Scientist: A lone arginine stands among the acidic residues of this site on a bacterial glutathione-dependent peroxiredoxin.

The target sequence is: MKTIGDRVPDVTFRTRANGEWKNVTTADLFAGKTVVLFALPGAFTPTCSSTHLPGYLTRGDALREAGVDEILCLSVNDSFVMNAWAKDQGIDDEIVMVPDGNGEFSEGMGMLVDKQDLGFGKRSWRYSMLVRDGVIEKIFAEDRNAAGDPFKVSDVETMLGYLKGKKAAA

The starting design, a 70-residue minibinder, is: MKEMTKEQKRSFRRYLKRKVKRMQKANNGKLTREDIKELYKKGYNYLHQYVKDKKEFYKYMDKALREIMQ

Backbone model:
């Protein structure tokens, strides 16, 4: 499992945009940037669609004011699903959808979990992280021992609290 | 308690304003009927957690959009 100080997994994502396939690498997403990534069990699913993503979408201005260059949403879904979900959620350029359809990034993070009881197969656990130039500074992962689908620490307000606390201390 | 903070309200207004400007740019400075429906859908995606019912939601959205468009 990746921890603070580790580099994010080196993977390639198959993305679909404007009728074309494009390979997007970890370096394309993280190199030289301050990135907030939030990951969730699936596009179109209830908590993801009702609360997790809308929070990061609406509060994106506060994240950018705190020094965040890019906001990424990762799910174990293909690019067609992620693109449709972005459209449904009204995303233009505020959030970069990261289709981890093969689960490689999630596995490399130690965040790939079995959701077969919901009929989902393997999916990402719910977490958020702050990454600077590909190096993990902070992870807010939901408690794996908690029942159901917890959403307590990976929300945008927790991330903003961390970022603001760090700025005040500096 | 489910009230938005001052900062959350500011973010929401800025988010809506950005969407309105993008829609106006795409439609020669005007909002279509479908643009307005989309704005309310986008607004509900965030506000549903902070309003007790649809009446309060529409009241808040109507006020926010009036202020953005004046």

How is a substitution in the binder judged?

Colleague: Each step is compared with the current lead, initially the starting design. Structures and binding effects alike come from computing and assessing modelled interfaces, with nothing measured.

Scientist: What does p.Tyr46Phe do in the binder's second helix?

Colleague: Its predicted effect is negative. Tyr46 lies against the target's Gly55 and Thr58, whereas phenylalanine keeps only Thr58. The hydroxyl may help fill that space in this pose.

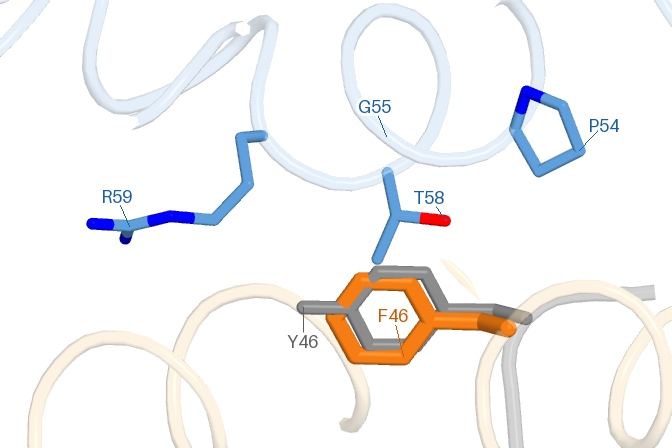
The p.Tyr46Phe substitution near target Gly55 and Thr58, with the old side chain gray, the new one orange and target residues blue. In every panel, a dashed line is a polar contact in that particular model; the text follows the consensus of the predictions, so the two can differ.

Scientist: And p.Arg18Tyr, in the first helix?

Colleague: The predicted effect is strongly negative. Arg18 rests against the target's Glu94 and forms a salt bridge with it. With tyrosine, the binder cannot be placed reliably, suggesting that this acidic loop needs a positively charged partner.

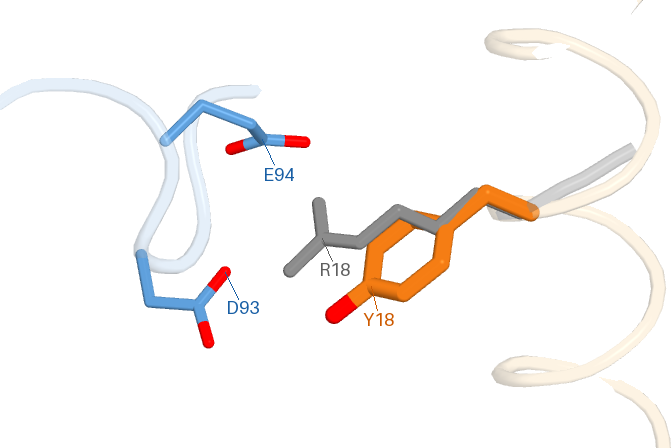
The p.Arg18Tyr variant overlaid on the earlier pose, beside target Asp93 and Glu94.

Scientist: What about p.Arg10Lys in the same helix?

Colleague: That is predicted to be neutral, so Arg10 stays. Its salt bridge to the target's Glu65 disappears, and lysine finds no lasting partner. That bridge appears dispensable.

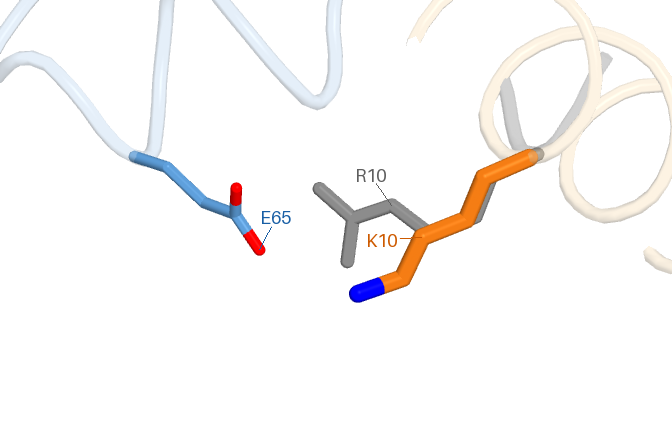
The p.Arg10Lys substitution beside target Glu65.

Scientist: How does p.Lys42Phe fare in the second helix?

Colleague: It has a large negative predicted effect. Lys42 contacts the target's Gly90, and phenylalanine reaches Leu57 as well. However, the binder shifts, its Glu7 losing links to target Arg59 and Lys164, and its Gln8 a hydrogen bond to target Glu157. Accommodating the ring may cost more than it gains.

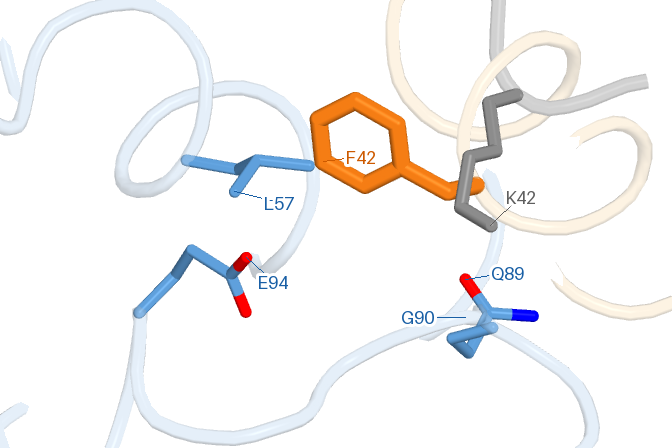
The p.Lys42Phe substitution with target Leu57, Gln89, Gly90 and Glu94.

Scientist: What comes of p.Gln49Asn, in the loop after that helix?

Colleague: The prediction is essentially unchanged, and Gln49 stays. Glutamine only grazes the target's Thr51, while the shorter asparagine hydrogen-bonds to the backbone of target Ser50, with no evident benefit.

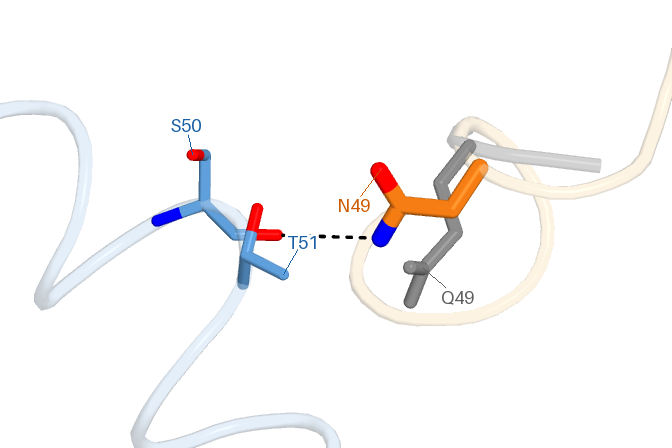
The p.Gln49Asn substitution beside target Ser50 and Thr51.

Scientist: Back in the second helix, what does p.Tyr46Asn do?

Colleague: Its predicted effect is strongly negative. Tyrosine covers the target's Gly55 and Thr58, but the asparagine variant has no dependable modelled placement. A small polar side chain probably cannot replace the ring's broad packing surface.

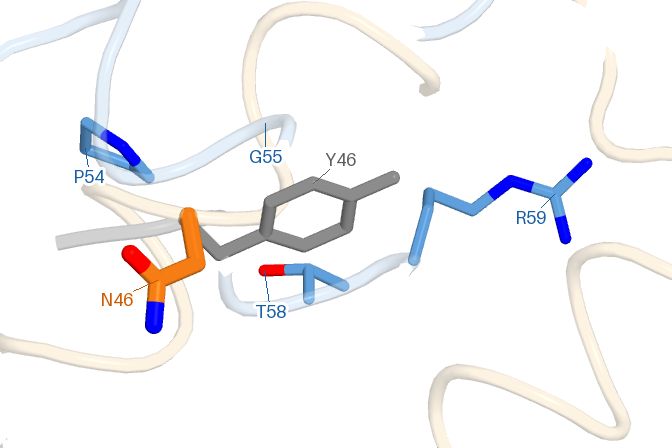
The p.Tyr46Asn substitution with target Pro54, Gly55, Thr58 and Arg59.

Scientist: And p.Glu38Phe, earlier in that helix?

Colleague: The predicted effect is positive, and this variant becomes the current lead. Glu38 has no stable target contact, whereas phenylalanine settles against the target's Gly90. Glycine has no side chain, leaving backbone accessible to a flat ring.

Binder Lys42 also gains a hydrogen bond to the backbone of target Asp88 and contact with Gln89. Binder Tyr46 reaches target Arg59, although binder His48 loses its packing against target Ser50. The benefit may come from both the ring and these adjustments.

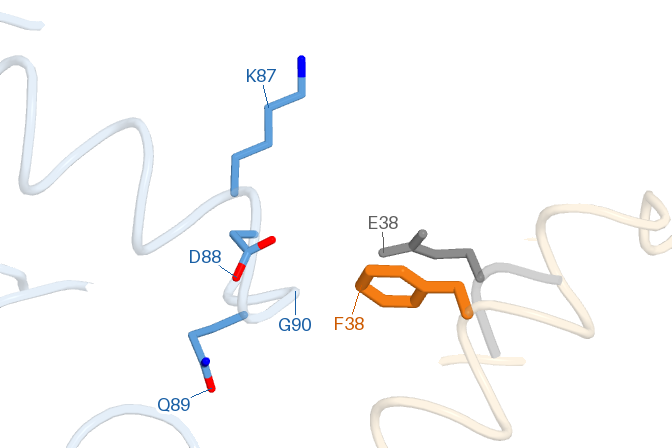
The p.Glu38Phe substitution with target Lys87, Asp88, Gln89 and Gly90.

Scientist: With Phe38 in place, what does p.Tyr46Phe do?

Colleague: Here the predicted effect is neutral, and tyrosine stays. Phenylalanine loses the target's Gly55 but holds Thr58 and Arg59, while binder His48 gains a hydrogen bond to target Thr51. Those contacts may offset the loss, so the same substitution can fare differently in a new background.

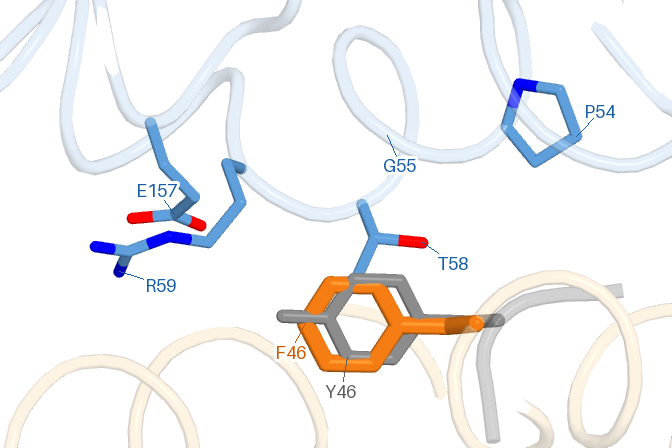
The p.Tyr46Phe substitution near target Gly55, Thr58 and Arg59.

Scientist: What about p.Gln8Ile, in the first helix?

Colleague: This step has a positive predicted effect, so Ile8 joins Phe38 in the current lead. Glutamine contacts the target's Arg59 and Glu157, hydrogen-bonding to the latter. Isoleucine keeps only Arg59, whose hydrocarbon stem may suit a nonpolar neighbor.

The pose also moves. Binder Glu7 trades a backbone hydrogen bond to Arg59 for a salt bridge, and binder Tyr15 gains contact with target Glu94 and a hydrogen bond to the Gly90 backbone. The binder's Arg10 loses its bridge to target Glu65, and its Ser11 a hydrogen bond to Arg59. The gain could reflect this whole rearrangement.

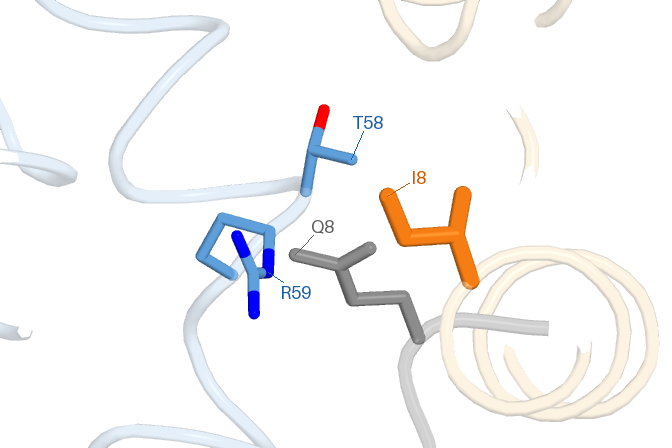
The p.Gln8Ile substitution near target Thr58 and Arg59, with the earlier binder overlaid on the variant's pose.

Scientist: One turn along, how does p.Ser11Asp fare?

Colleague: The predicted effect is negative. Ser11 hydrogen-bonds to the target's Asp61. Aspartate forms a salt bridge with target Arg59 but puts a like charge beside Asp61. The pose shifts, and binder Arg14 swaps its bridge from Asp61 to target Glu65. Repulsion plausibly outweighs the new attraction.

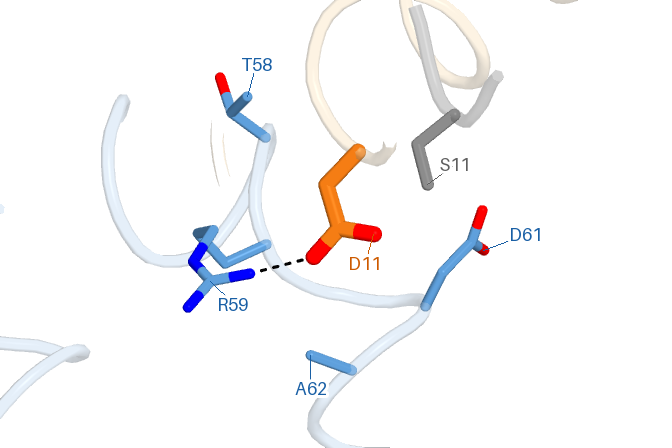
The p.Ser11Asp substitution with target Thr58, Arg59, Asp61 and Ala62.

Scientist: What does p.Tyr46Phe do with both Ile8 and Phe38 present?

Colleague: It comes out neutral in the prediction, leaving Tyr46 in place. Either ring lies against the target's Leu57 and Thr58, and either residue's backbone hydrogen-bonds to Thr58. The hydroxyl's bond to the Thr58 backbone goes, along with some contacts from binder Gln49 and Tyr50, while binder Ile8 reaches Thr58. In this pose the ring seems to matter more than its hydroxyl.

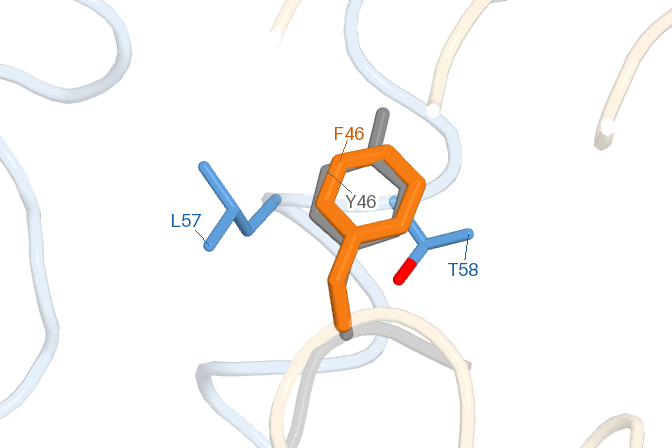
The p.Tyr46Phe substitution beside target Leu57 and Thr58.

Scientist: And the same exchange in the first helix, p.Tyr15Phe?

Colleague: There the predicted effect is strongly negative. Tyr15 touches the target's Leu57 and Glu94 and hydrogen-bonds to the Gly90 backbone. Phenylalanine retains only Glu94, and binder Arg18 and Tyr50 lose contacts too. The hydroxyl may help position the ring between the target's helix and loop.

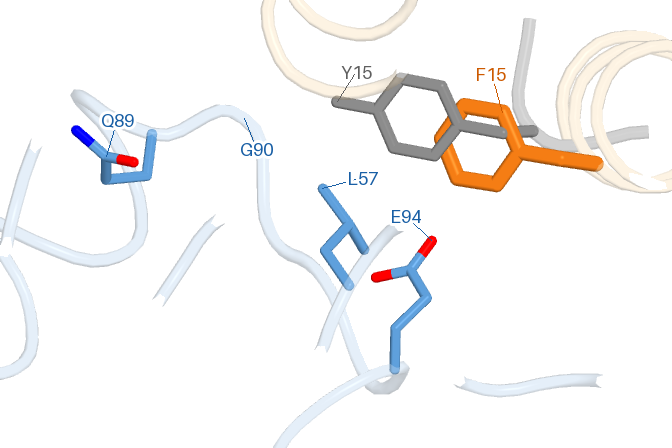
The p.Tyr15Phe substitution with target Leu57, Gln89, Gly90 and Glu94.

Scientist: What follows from p.Lys42Ile in the second helix?

Colleague: The predicted effect is neutral, so lysine stays. Lys42 runs along the target's Asp88, Gln89 and Gly90, hydrogen-bonding to the Asp88 backbone, while isoleucine only skims them. Binder Tyr15 also loses its Gly90 bond and Glu94 contact. New polar links from the binder's Glu7, Arg10 and Ser11 may compensate.

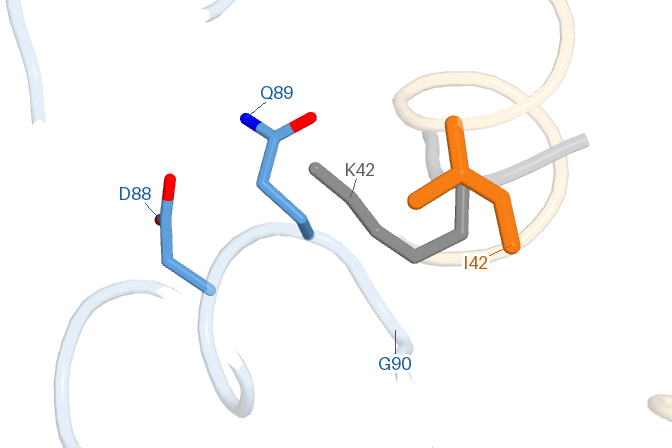
The p.Lys42Ile substitution beside target Asp88, Gln89 and Gly90.

Scientist: How about p.Ile8Tyr in the first helix?

Colleague: A large negative effect is predicted. Tyrosine keeps isoleucine's contact with target Arg59 and adds Thr58, but binder Tyr15 loses its hold on target Gly90 and Glu94. The bulkier ring may disturb how the helix sits. Those Tyr15 losses also accompany the neutral p.Lys42Ile, however, so they do not fully explain this result.

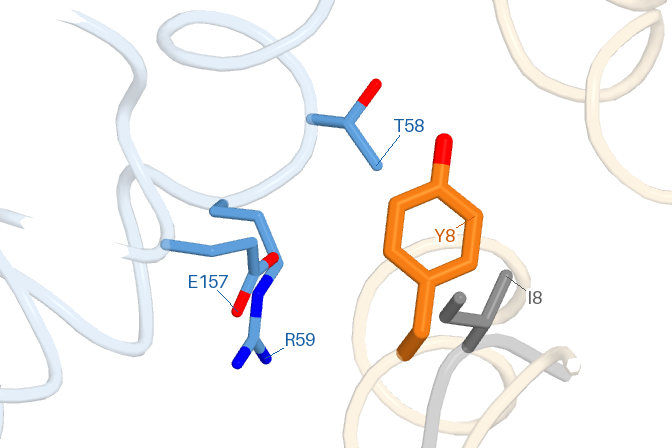
The p.Ile8Tyr substitution near target Thr58, Arg59 and Glu157, with the earlier binder overlaid on the variant's pose.

Scientist: What does p.Tyr15Lys do in that helix?

Colleague: Its predicted effect is strongly negative. Lysine forms a salt bridge with the target's Glu94 but gives up tyrosine's packing and its bond to Gly90. Binder Lys19 loses its own bridge to Glu94, and binder Arg18 no longer lies against it. Another positive charge may simply compete for a partner already engaged.

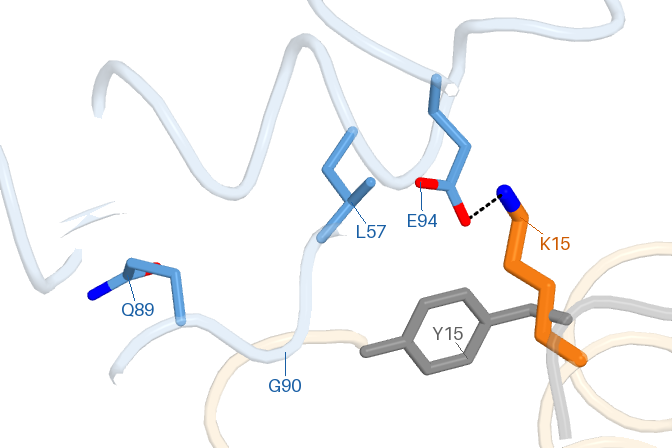
The p.Tyr15Lys substitution with target Leu57, Gln89, Gly90 and Glu94.

Scientist: And p.Asn45Gln, in the second helix?

Colleague: This step has a large negative predicted effect. Asn45 fits against the target's Pro54 and hydrogen-bonds to Gln89. Glutamine only brushes those residues and target Ser49 and Ser50. The amide is the same, so one extra methylene probably puts it out of position.

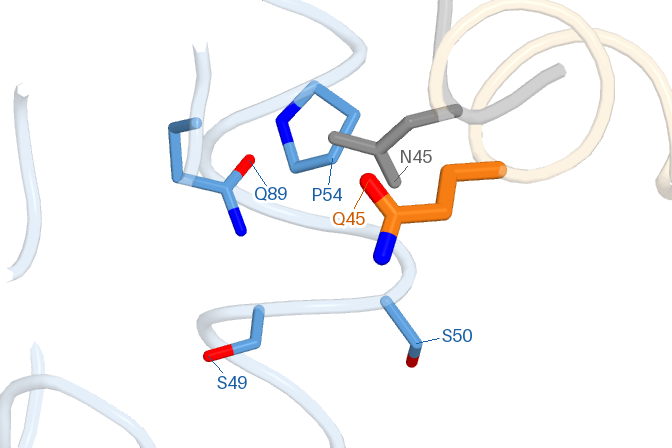
The p.Asn45Gln substitution with target Ser49, Ser50, Pro54 and Gln89.

Scientist: What about p.Asn45Phe at the same position?

Colleague: The predicted effect is strongly negative here too. Phenylalanine cannot make the hydrogen bond to target Gln89 and has only glancing contact with Pro54. Both replacements suggest that this spot suits a short polar side chain.

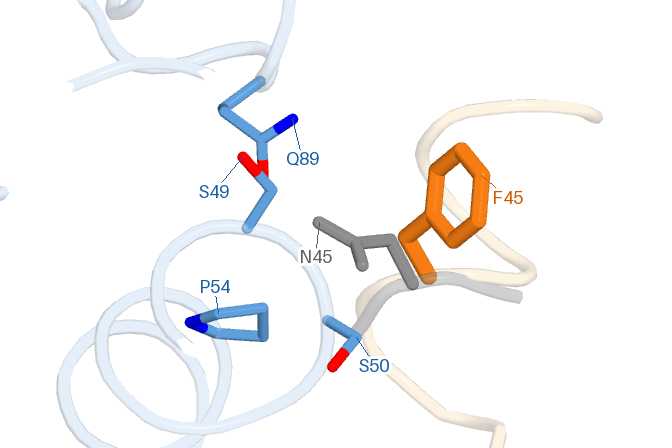
The p.Asn45Phe substitution with target Ser49, Ser50, Pro54 and Gln89.

Scientist: Which design is best overall?

Colleague: The one carrying p.Gln8Ile/p.Glu38Phe. Its predicted effect relative to the start is positive, and its interface is modelled with confidence.

Its sequence is: MKEMTKEIKRSFRRYLKRKVKRMQKANNGKLTREDIKFLYKKGYNYLHQYVKDKKEFYKYMDKALREIMQ

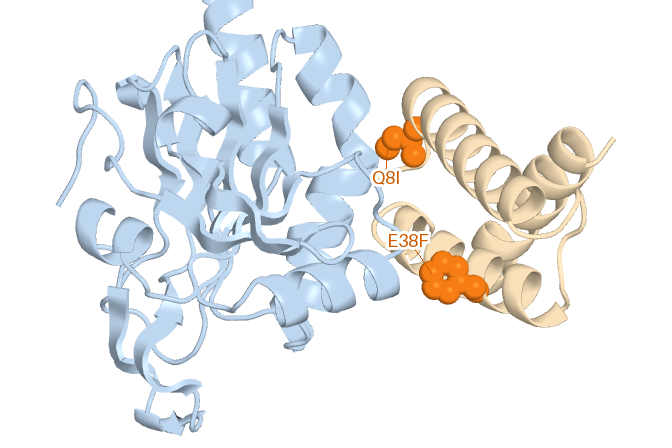
The whole final complex, with the target pale blue, the binder pale orange and the p.Gln8Ile/p.Glu38Phe side chains as orange spheres.

Scientist: So what does this target want from a binder?

Colleague: On the binder's first helix, the predictions favor Tyr15, hydroxyl included, spanning target Leu57, Gly90 and Glu94. Positively charged Arg18 meets Glu94, with Lys19 and Arg22 also pairing with that acidic loop, though neither is varied here. They also favor a medium-sized nonpolar Ile8 against target Arg59 and a small, uncharged Ser11 beside target Asp61.

On the second helix, they favor Phe38 over target Gly90, a short Asn45 amide between target Pro54 and Gln89, and an aromatic ring at position 46 against target Thr58. Binder positions 10 and 49 tolerate conservative changes, and position 42 accepts lysine or isoleucine.

The predictions argue against aromatic rings at binder positions 8, 18, 42 and 45, a negative charge at 11, a longer amide at 45, a small polar residue at 46, and giving up the tyrosine at 15.